Student: The target is a cyclic nucleotide-binding domain-containing protein from an Actinomycetes bacterium.

Target sequence: MSEPTTPFRAKGLFAGLTTDDVEGIVRVGEPVTFEPDHAIFESGDGGDAMYVITEGEARVEVGGRSHVLGPGDVFGEMALLAPGKRMATVRAVSAVAALRVPAEAFQTFLLQHPAVGISIMKQLVLRLREVEQRIEAWMA

Starting minibinder: SEELEELVEELLEEFDDFSDEMGLEGPPEEFFKHFRKLMKKKLEAYIENGADEEELRELFRESTDFFFTNLLRLFPV

This is the structural model for those sequences.
Amino acid sequence: MSEPTTPFRAKGLFAGLTTDDVEGIVRVGEPVTFEPDHAIFESGDGGDAMYVITEGEARVEVGGRSHVLGPGDVFGEMALLAPGKRMATVRAVSAVAALRVPAEAFQTFLLQHPAVGISIMKQLVLRLREVEQRIEAWMA
Amino acid sequence: SEELEELVEELLEEFDDFSDEMGLEGPPEEFFKHFRKLMKKKLEAYIENGADEEELRELFRESTDFFFTNLLRLFPV
């Protein structure tokens, strides 16, 4: 059994996936690189892929707020689930190496591994319920 | 209170500018519209309870931060 070849973390929408499922997603990805300060995508762009950072750091910029992503972090995953415009700008802070997972390749992967789709749906439902509870508390 | 009601309209317009700048569509846009209605109700309730301009601006800032936190929780980038 070999060590994991990428630091893809099972977080967020992917929190319920097995290591094998995560590795399957990574295998459909294509390596890409970005120079410092390059906008990997901008708010308003069409989204057709997600990215898994393997080296370097990127910054997510949304609504005047930002946070830094590093190796193992995923961004752009909403393009896999819901067609539409990017809600944020993601910019390389350092030189970035990443795996680009096209939405079509991910959709093909889901057809072959429907339990992954079920897991992602469960995470979406949990997040919706949590947000509803937070809003109810905030309204009180 | 006519002046505070006008302030609420200005704040909601500023909130609308966020949505426009982000280009929200589909479910994120629906979440924005829903939250906007709730935020308006909360701001108006503060006026009824005697809040002043500073308190409304603070509530608006806190509510917009709350919105973005939950937007990203539902719709990660």
């Amino acid at each position: 059994m070999s060590e994991p070849t990428t630091p893809f973390r099972a977080k967020g929408l992917f929190a319920g996936l097995t290591t094998d499922d995560v590795e399957g997603i990574v295998r459909v990805g294509e390596p890409v690189t970005f120079e410092p300060d390059h906008a990997i995508f901008e708010s308003g762009d069409g989204g057709d892929a997600m990215y898994v950072i393997t080296e370097g750091e990127a910054r997510v910029e949304v609504g005047g707020r930002s946070h830094v992503l590093g190796p193992g972090d995923v961004f752009g995953e909403m393009a896999l689930l819901a067609p539409g415009k990017r809600m944020a700008t993601v910019r390389a802070v350092s030189a970035v190496a990443a795996l680009r997972v096209p939405a079509e390749a991910f959709q093909t992967f889901l057809l072959q591994h429907p339990a992954v789709g079920i897991s992602i749906m469960k995470q979406l439902v949990l997040r919706l319920r949590e947000v509803e509870q937070r809003i109810e508390a905030w309204m009180a | 209170s006519e002046e505070l009601e006008e302030l609420v309209e200005e704040l909601l317009e500023e909130f609308d500018d966020f949505s426009d700048e982000m280009g929200l569509e589909g479910p994120p846009e629906e979440f924005f519209k829903h939250f906007r209605k709730l935020m308006k109700k909360k701001l108006e309730a503060y006026i009824e309870n005697g809040a002043d301009e500073e308190e409304l601006r603070e509530l608006f800032r806190e509510s917009t931060d709350f919105f973005f936190t939950n937007l990203l929780r539902l719709f990660p980038v």

All structures and outcomes here are predictions, and none comes from measurement.

The first candidate is A45R/T69D. Binder A45, in helix 2, has no stable target contact, and T69, in helix 3, grazes target R134. What happens?

Tutor: Predicted affinity increases, and this becomes the working design. R45 hydrogen-bonds to the backbone of target M139, while D69 forms a salt bridge with target R134. Binder P76 loses contact with target L13. Either new polar link could explain the gain, since the swaps come together.

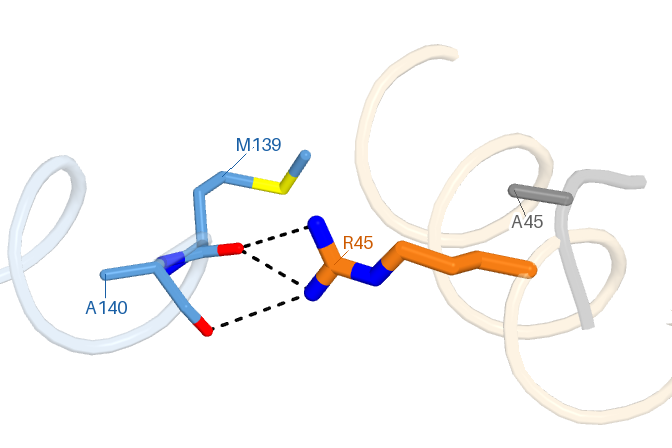
A45R beside target M139 and A140, with the old side chain gray, the new one orange and target residues blue. Here and below, any dashes link polar atoms that lie close in one sampled model; some don't hold up in repeat predictions, and the text doesn't count them.

Student: What about F66Y/N70Y, in helix 3? F66 rests against target R134, I135 and W138, while N70 touches target V131 and hydrogen-bonds to R134.

Tutor: It scores below the working design. Y70 lies against target V131, R134 and I135 without the hydrogen bond, and Y66 keeps only W138. Two tyrosines may crowd this patch, though neither can be blamed alone.

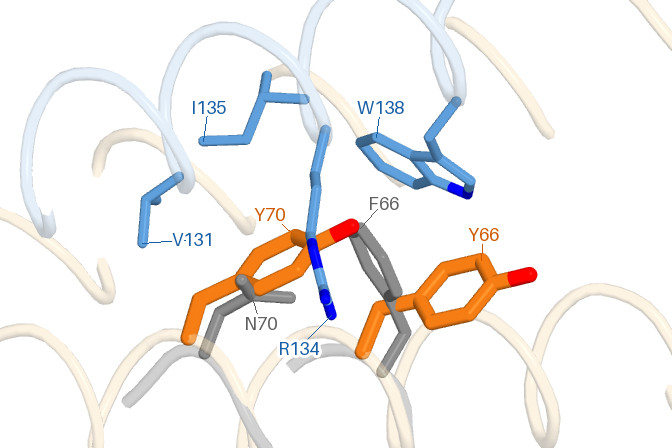
F66Y/N70Y with target V131, R134, I135 and W138.

Student: L71, in helix 3, touches target M87. How does L71V fare?

Tutor: Predicted affinity decreases sharply. V71 meets target V131 and I135 instead, and two salt bridges vanish: binder E25 to target K85, and binder D69 to target R134. Such scattered changes suggest that the binder sits differently without leucine's reach.

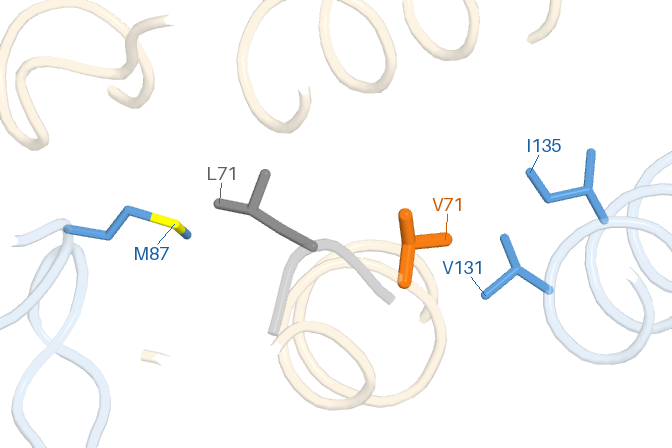
L71V with target M87, V131 and I135.

Student: And L38V, in helix 2, where the leucine lies against target W138 and M139?

Tutor: This candidate scores below the working design. V38 keeps both neighbors, but binder S63 loses its hydrogen bond to target W138. Valine is shorter and less suited to helices, which may disturb the fit around the tryptophan.

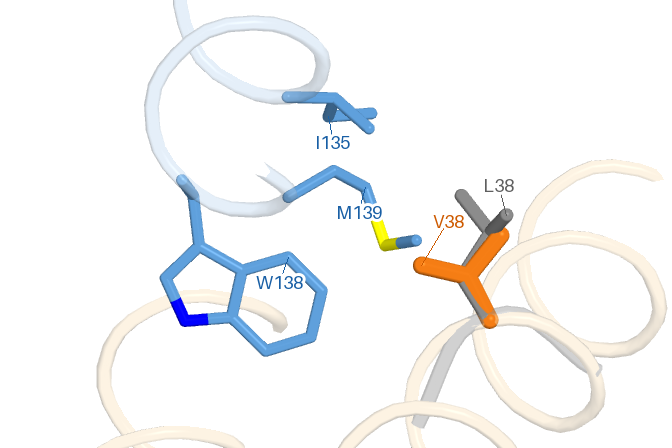
L38V with target I135, W138 and M139.

Student: S19A changes a helix 1 residue with no lasting target contact. What follows?

Tutor: Predicted affinity is essentially unchanged, so S19 stays. Alanine finds no partner either, which probably explains the tie.

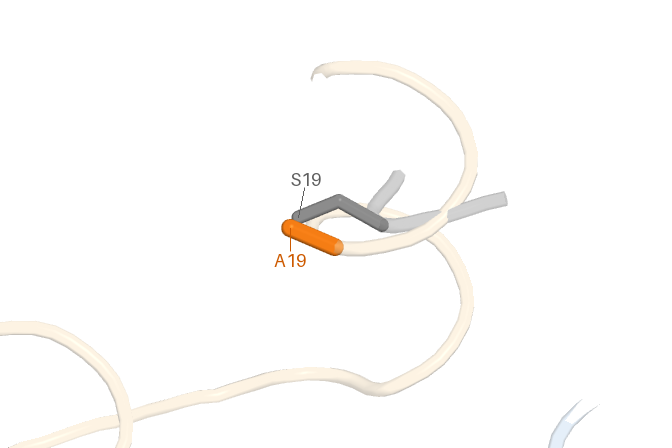
S19A, with no target residue near enough to draw.

Student: Next is R73Y, in helix 3. R73 makes a backbone hydrogen bond to target R127 and touches V131 and the similarly charged R134.

Tutor: The candidate scores above the working design and replaces it. Y73 keeps the backbone bond, lies along target R127, E130, V131 and R134, and hydrogen-bonds to E130. Binder L74 gains contact with target R127, and binder P76 regains target L13, although binder D69 loses its bridge to target R134. Tyrosine probably helps by removing charge repulsion while offering a broad ring and a hydroxyl.

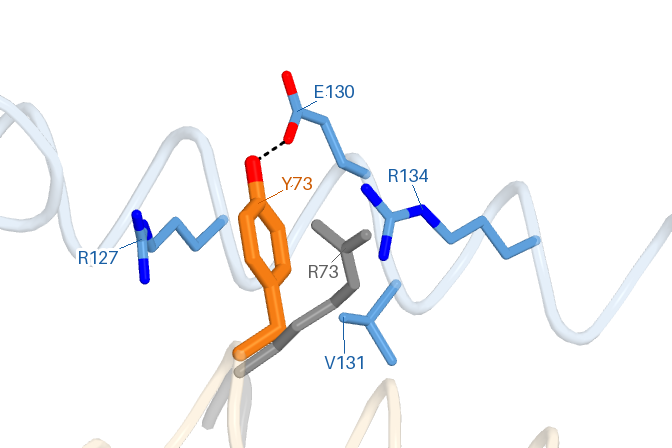
R73Y with target R127, E130, V131 and R134.

Student: Binder T64, in helix 3, has no consistent partner on the target. What does T64I do?

Tutor: It scores about level and is not kept. I64 only brushes target R65, apparently too lightly to matter.

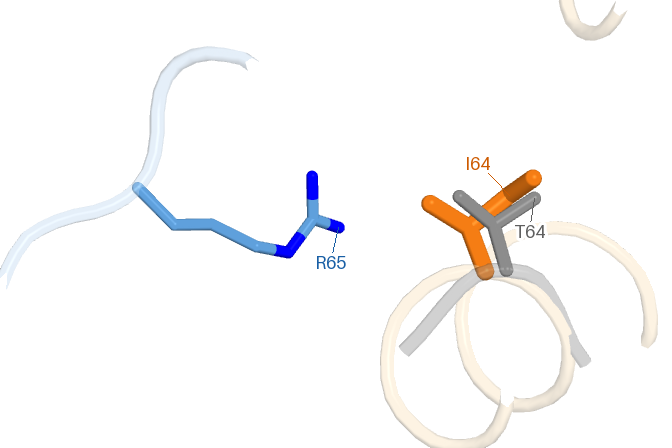
T64I with target R65.

Student: How about F68M? That helix 3 ring sits against target G63 and R65.

Tutor: Predicted affinity increases, and the swap joins the working design. M68 touches only target R65. Elsewhere, binder D65 adds a backbone hydrogen bond to that arginine, binder F18 reaches target G63 and binder V77 reaches target M87, while binder M22 leaves target V62. A flexible side chain may let the surrounding interface settle better than the rigid ring does.

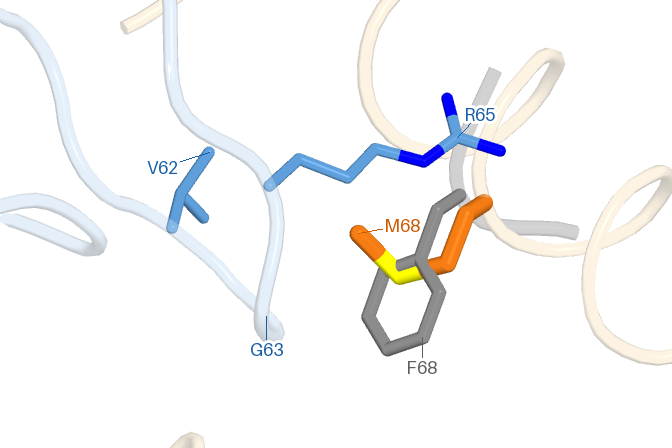
F68M with target V62, G63 and R65.

Student: In helix 2, M39 makes only glancing contact with target W138. What comes of M39F?

Tutor: There is little change in predicted affinity, and M39 remains. F39 does rest on the tryptophan, but several binder residues already surround it, so another may add little.

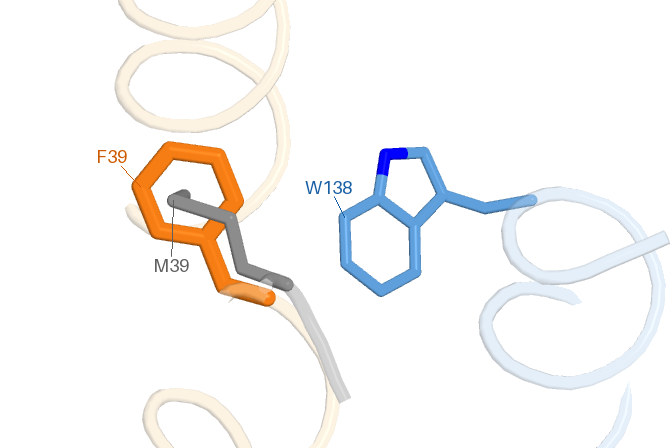
M39F with target W138.

Student: S63I/Y73D changes two helix 3 residues. S63 touches and hydrogen-bonds to target W138, and Y73 spans target R127, E130, V131 and R134.

Tutor: That pair scores far below the working design. I63 touches target W138 without the hydrogen bond. D73 forms a salt bridge with target R134 but gives up the tyrosine's packing and hydrogen bonds. Losing the ring and placing an acid near target E130 are plausible causes, though I63 may contribute.

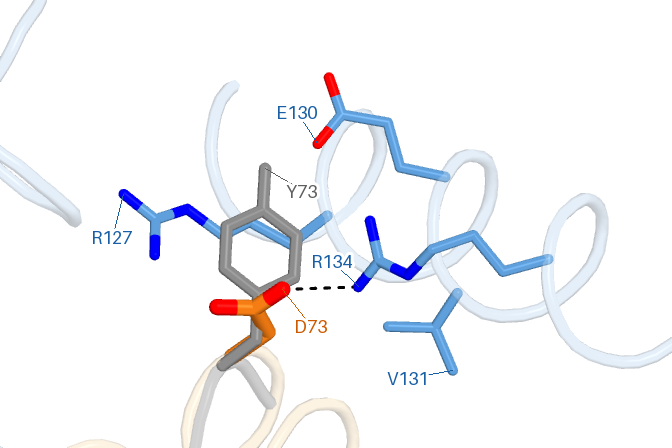
Y73D with target R127, E130, V131 and R134.

Student: What about S63A alone, at that same serine bonded to target W138?

Tutor: Predicted affinity holds about steady, and the swap is not adopted. A63 still touches target W138, and binder E62 now contacts and hydrogen-bonds to it. The serine's bond seems replaceable, perhaps because this neighbor steps in.

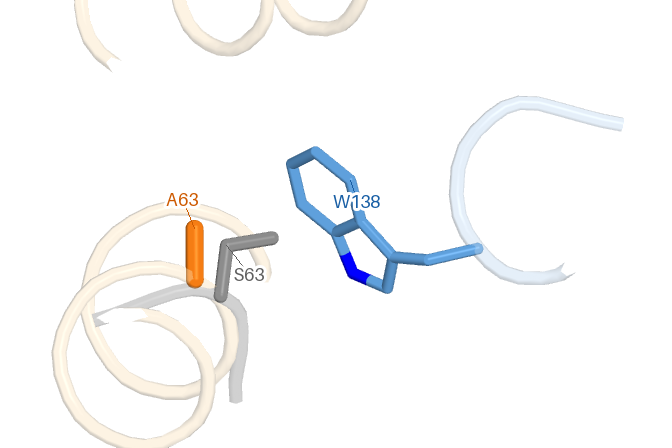
S63A with target W138.

Student: K41, in helix 2, just skims target M139. How does K41I compare?

Tutor: It scores about the same, so K41 stays. I41 makes fuller contact with the methionine, but that brings no evident benefit.

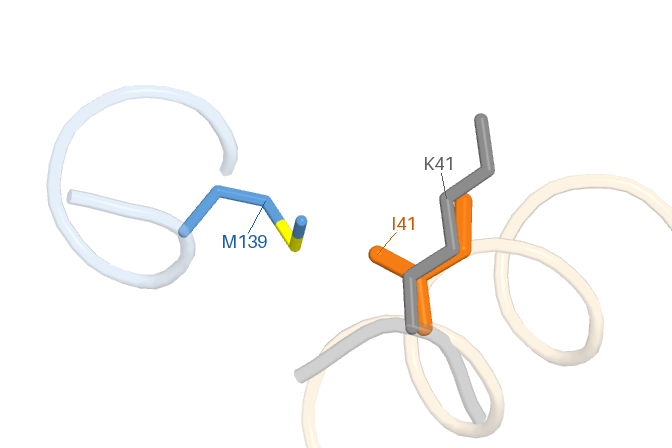
K41I with target M139.

Student: And K41E, reversing the charge at that light contact with target M139?

Tutor: Predicted affinity hardly moves, leaving the working design as it is. E41 also only grazes the methionine. With positive, negative and nonpolar residues scoring alike, this position looks peripheral.

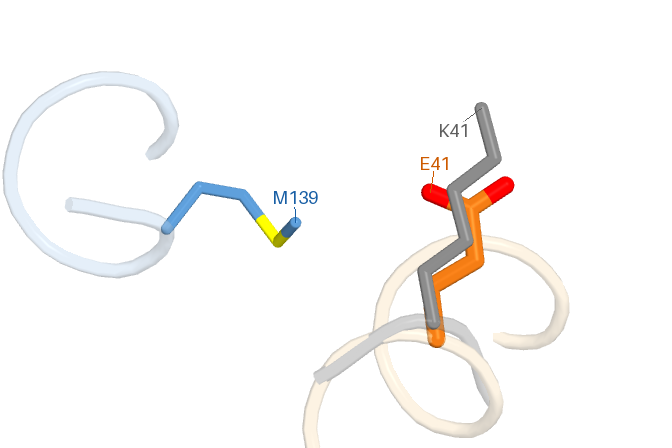
K41E with target M139.

Student: Binder R45 hydrogen-bonds to the backbone of target M139. What happens with R45K?

Tutor: The two designs score roughly alike, and R45 is retained. K45 has no stable target contact, which suggests that the arginine's hydrogen bond is worth little by itself.

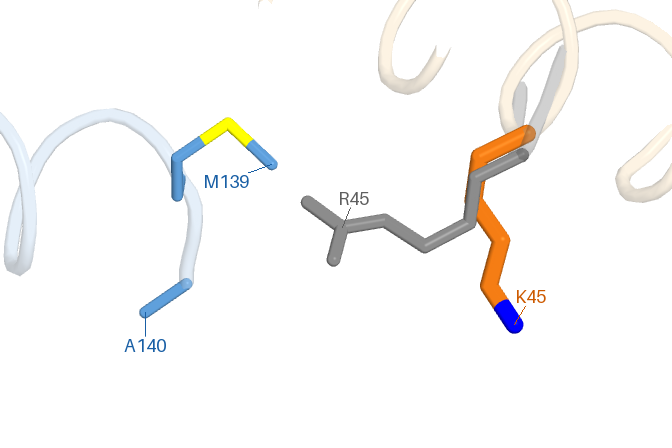
R45K with target M139 and A140.

Student: P76Y falls in the loop after helix 3, where the proline nestles against target L13 and M78. What is predicted?

Tutor: A large decrease in predicted affinity. Y76 sits against target V62, M87 and A88 instead. The backbone hydrogen bond between binder V77 and target G76 disappears, as does the one from binder D65 to target R65. Proline's compact, constrained ring probably holds the tail in a shape that fits.

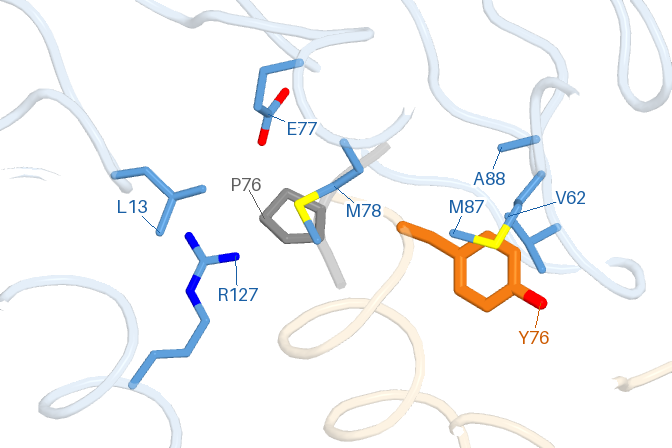
P76Y with target L13, V62, M78, M87 and A88 among its neighbors.

Student: F66M/P76F changes that proline along with binder F66, which contacts target R134, I135 and W138. How does it do?

Tutor: It scores far below the working design. M66 keeps target I135 and W138 but loses R134. F76 moves to target V60, V62, M87 and A88, and the same two backbone bonds go. The resemblance to P76Y points to the aromatic ring in the tail, although the effect of F66M is not isolated.

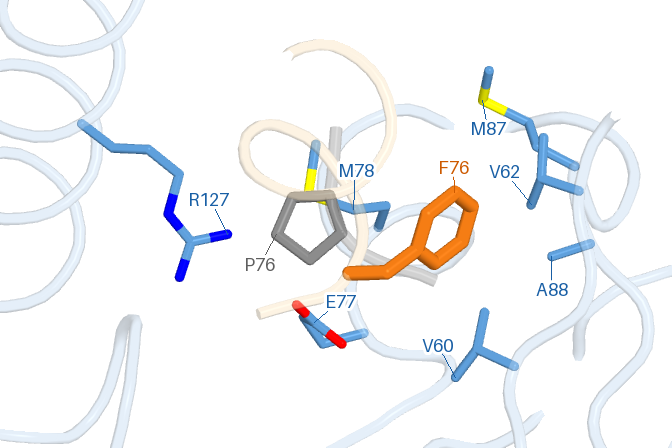
P76F with target V60, V62, M78, M87 and A88 among its neighbors.

Student: What of N49Q/N70Q? N49, in helix 2, has no regular target contact, while N70 touches target V131 and hydrogen-bonds to R134.

Tutor: Predicted affinity stays much the same, and neither swap is carried forward. Q49 remains unengaged. Q70 preserves both interactions and adds packing against target R134, so the longer amide seems to do the same job.

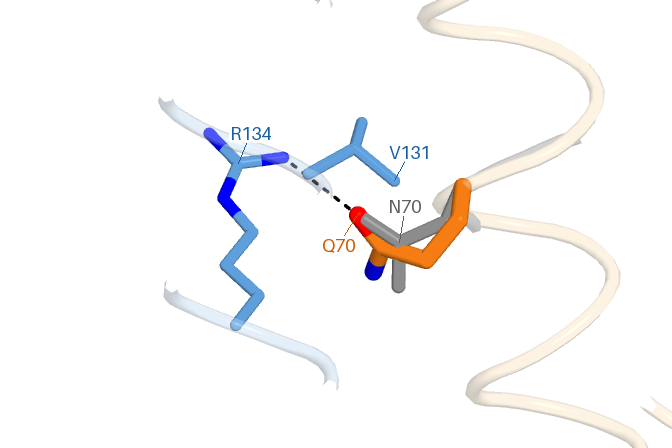
N70Q with target V131 and R134.

Student: How does R45Y/M68E fare? R45 bonds to the backbone of target M139, and M68 leans on target R65.

Tutor: Predicted affinity decreases, so the working design stands. Y45 makes no lasting contact. E68 touches target R65, forms a salt bridge with it and hydrogen-bonds to the backbone of target G64. Those added bonds do not explain the decline. Stripping water from the glutamate may cost more than they return, or Y45 may be responsible.

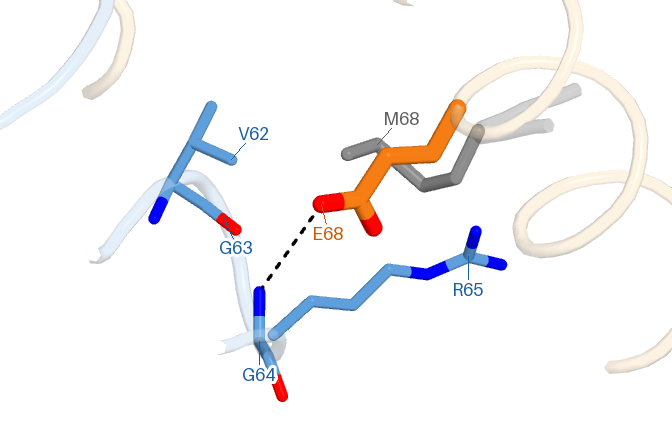
M68E with target V62, G63, G64 and R65.

Student: Which design is best overall?

Tutor: The one carrying A45R/F68M/T69D/R73Y. It scores far above the starting design, and its interface is predicted with confidence.

Final sequence: SEELEELVEELLEEFDDFSDEMGLEGPPEEFFKHFRKLMKKKLERYIENGADEEELRELFRESTDFFMDNLLYLFPV

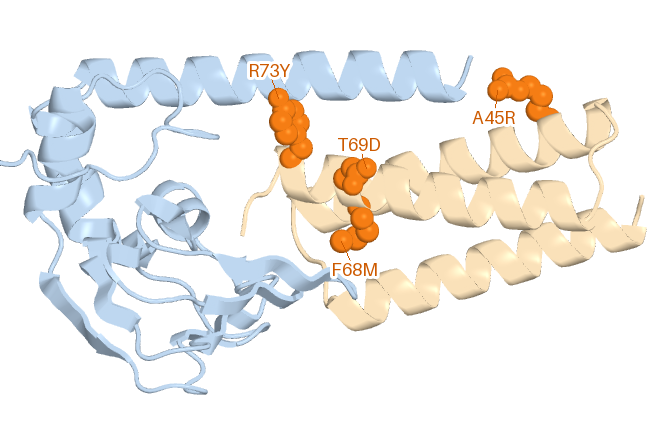
The final complex, with the target pale blue, the binder pale orange and the side chains changed by A45R/F68M/T69D/R73Y as orange spheres.

Student: What does this target want from a binder?

Tutor: The predictions favor a largely nonpolar face against the target helix bearing V131, I135, W138 and M139, supplied by binder F31, F35, L38, F66 and L74. Beside it they favor tyrosine at binder position 73, where it can pack and hydrogen-bond among mixed charges, and they accept either amide at 70.

Near target R65, they favor flexible methionine at binder position 68, with binder D65 and D69 providing salt bridges in the final model. In the tail, they favor proline at 76, with binder V77 bonded to the backbone of target G76.

They disfavor valine at binder positions 38 and 71 and an aromatic ring at 76. Tyrosines at 66 and 70 and acids at 68 or 73 are also suspect, though these appear only in paired swaps. Binder positions 19, 39, 41, 63 and 64 tolerate their single swaps without benefit, so an extra contact alone is no assurance of higher predicted affinity.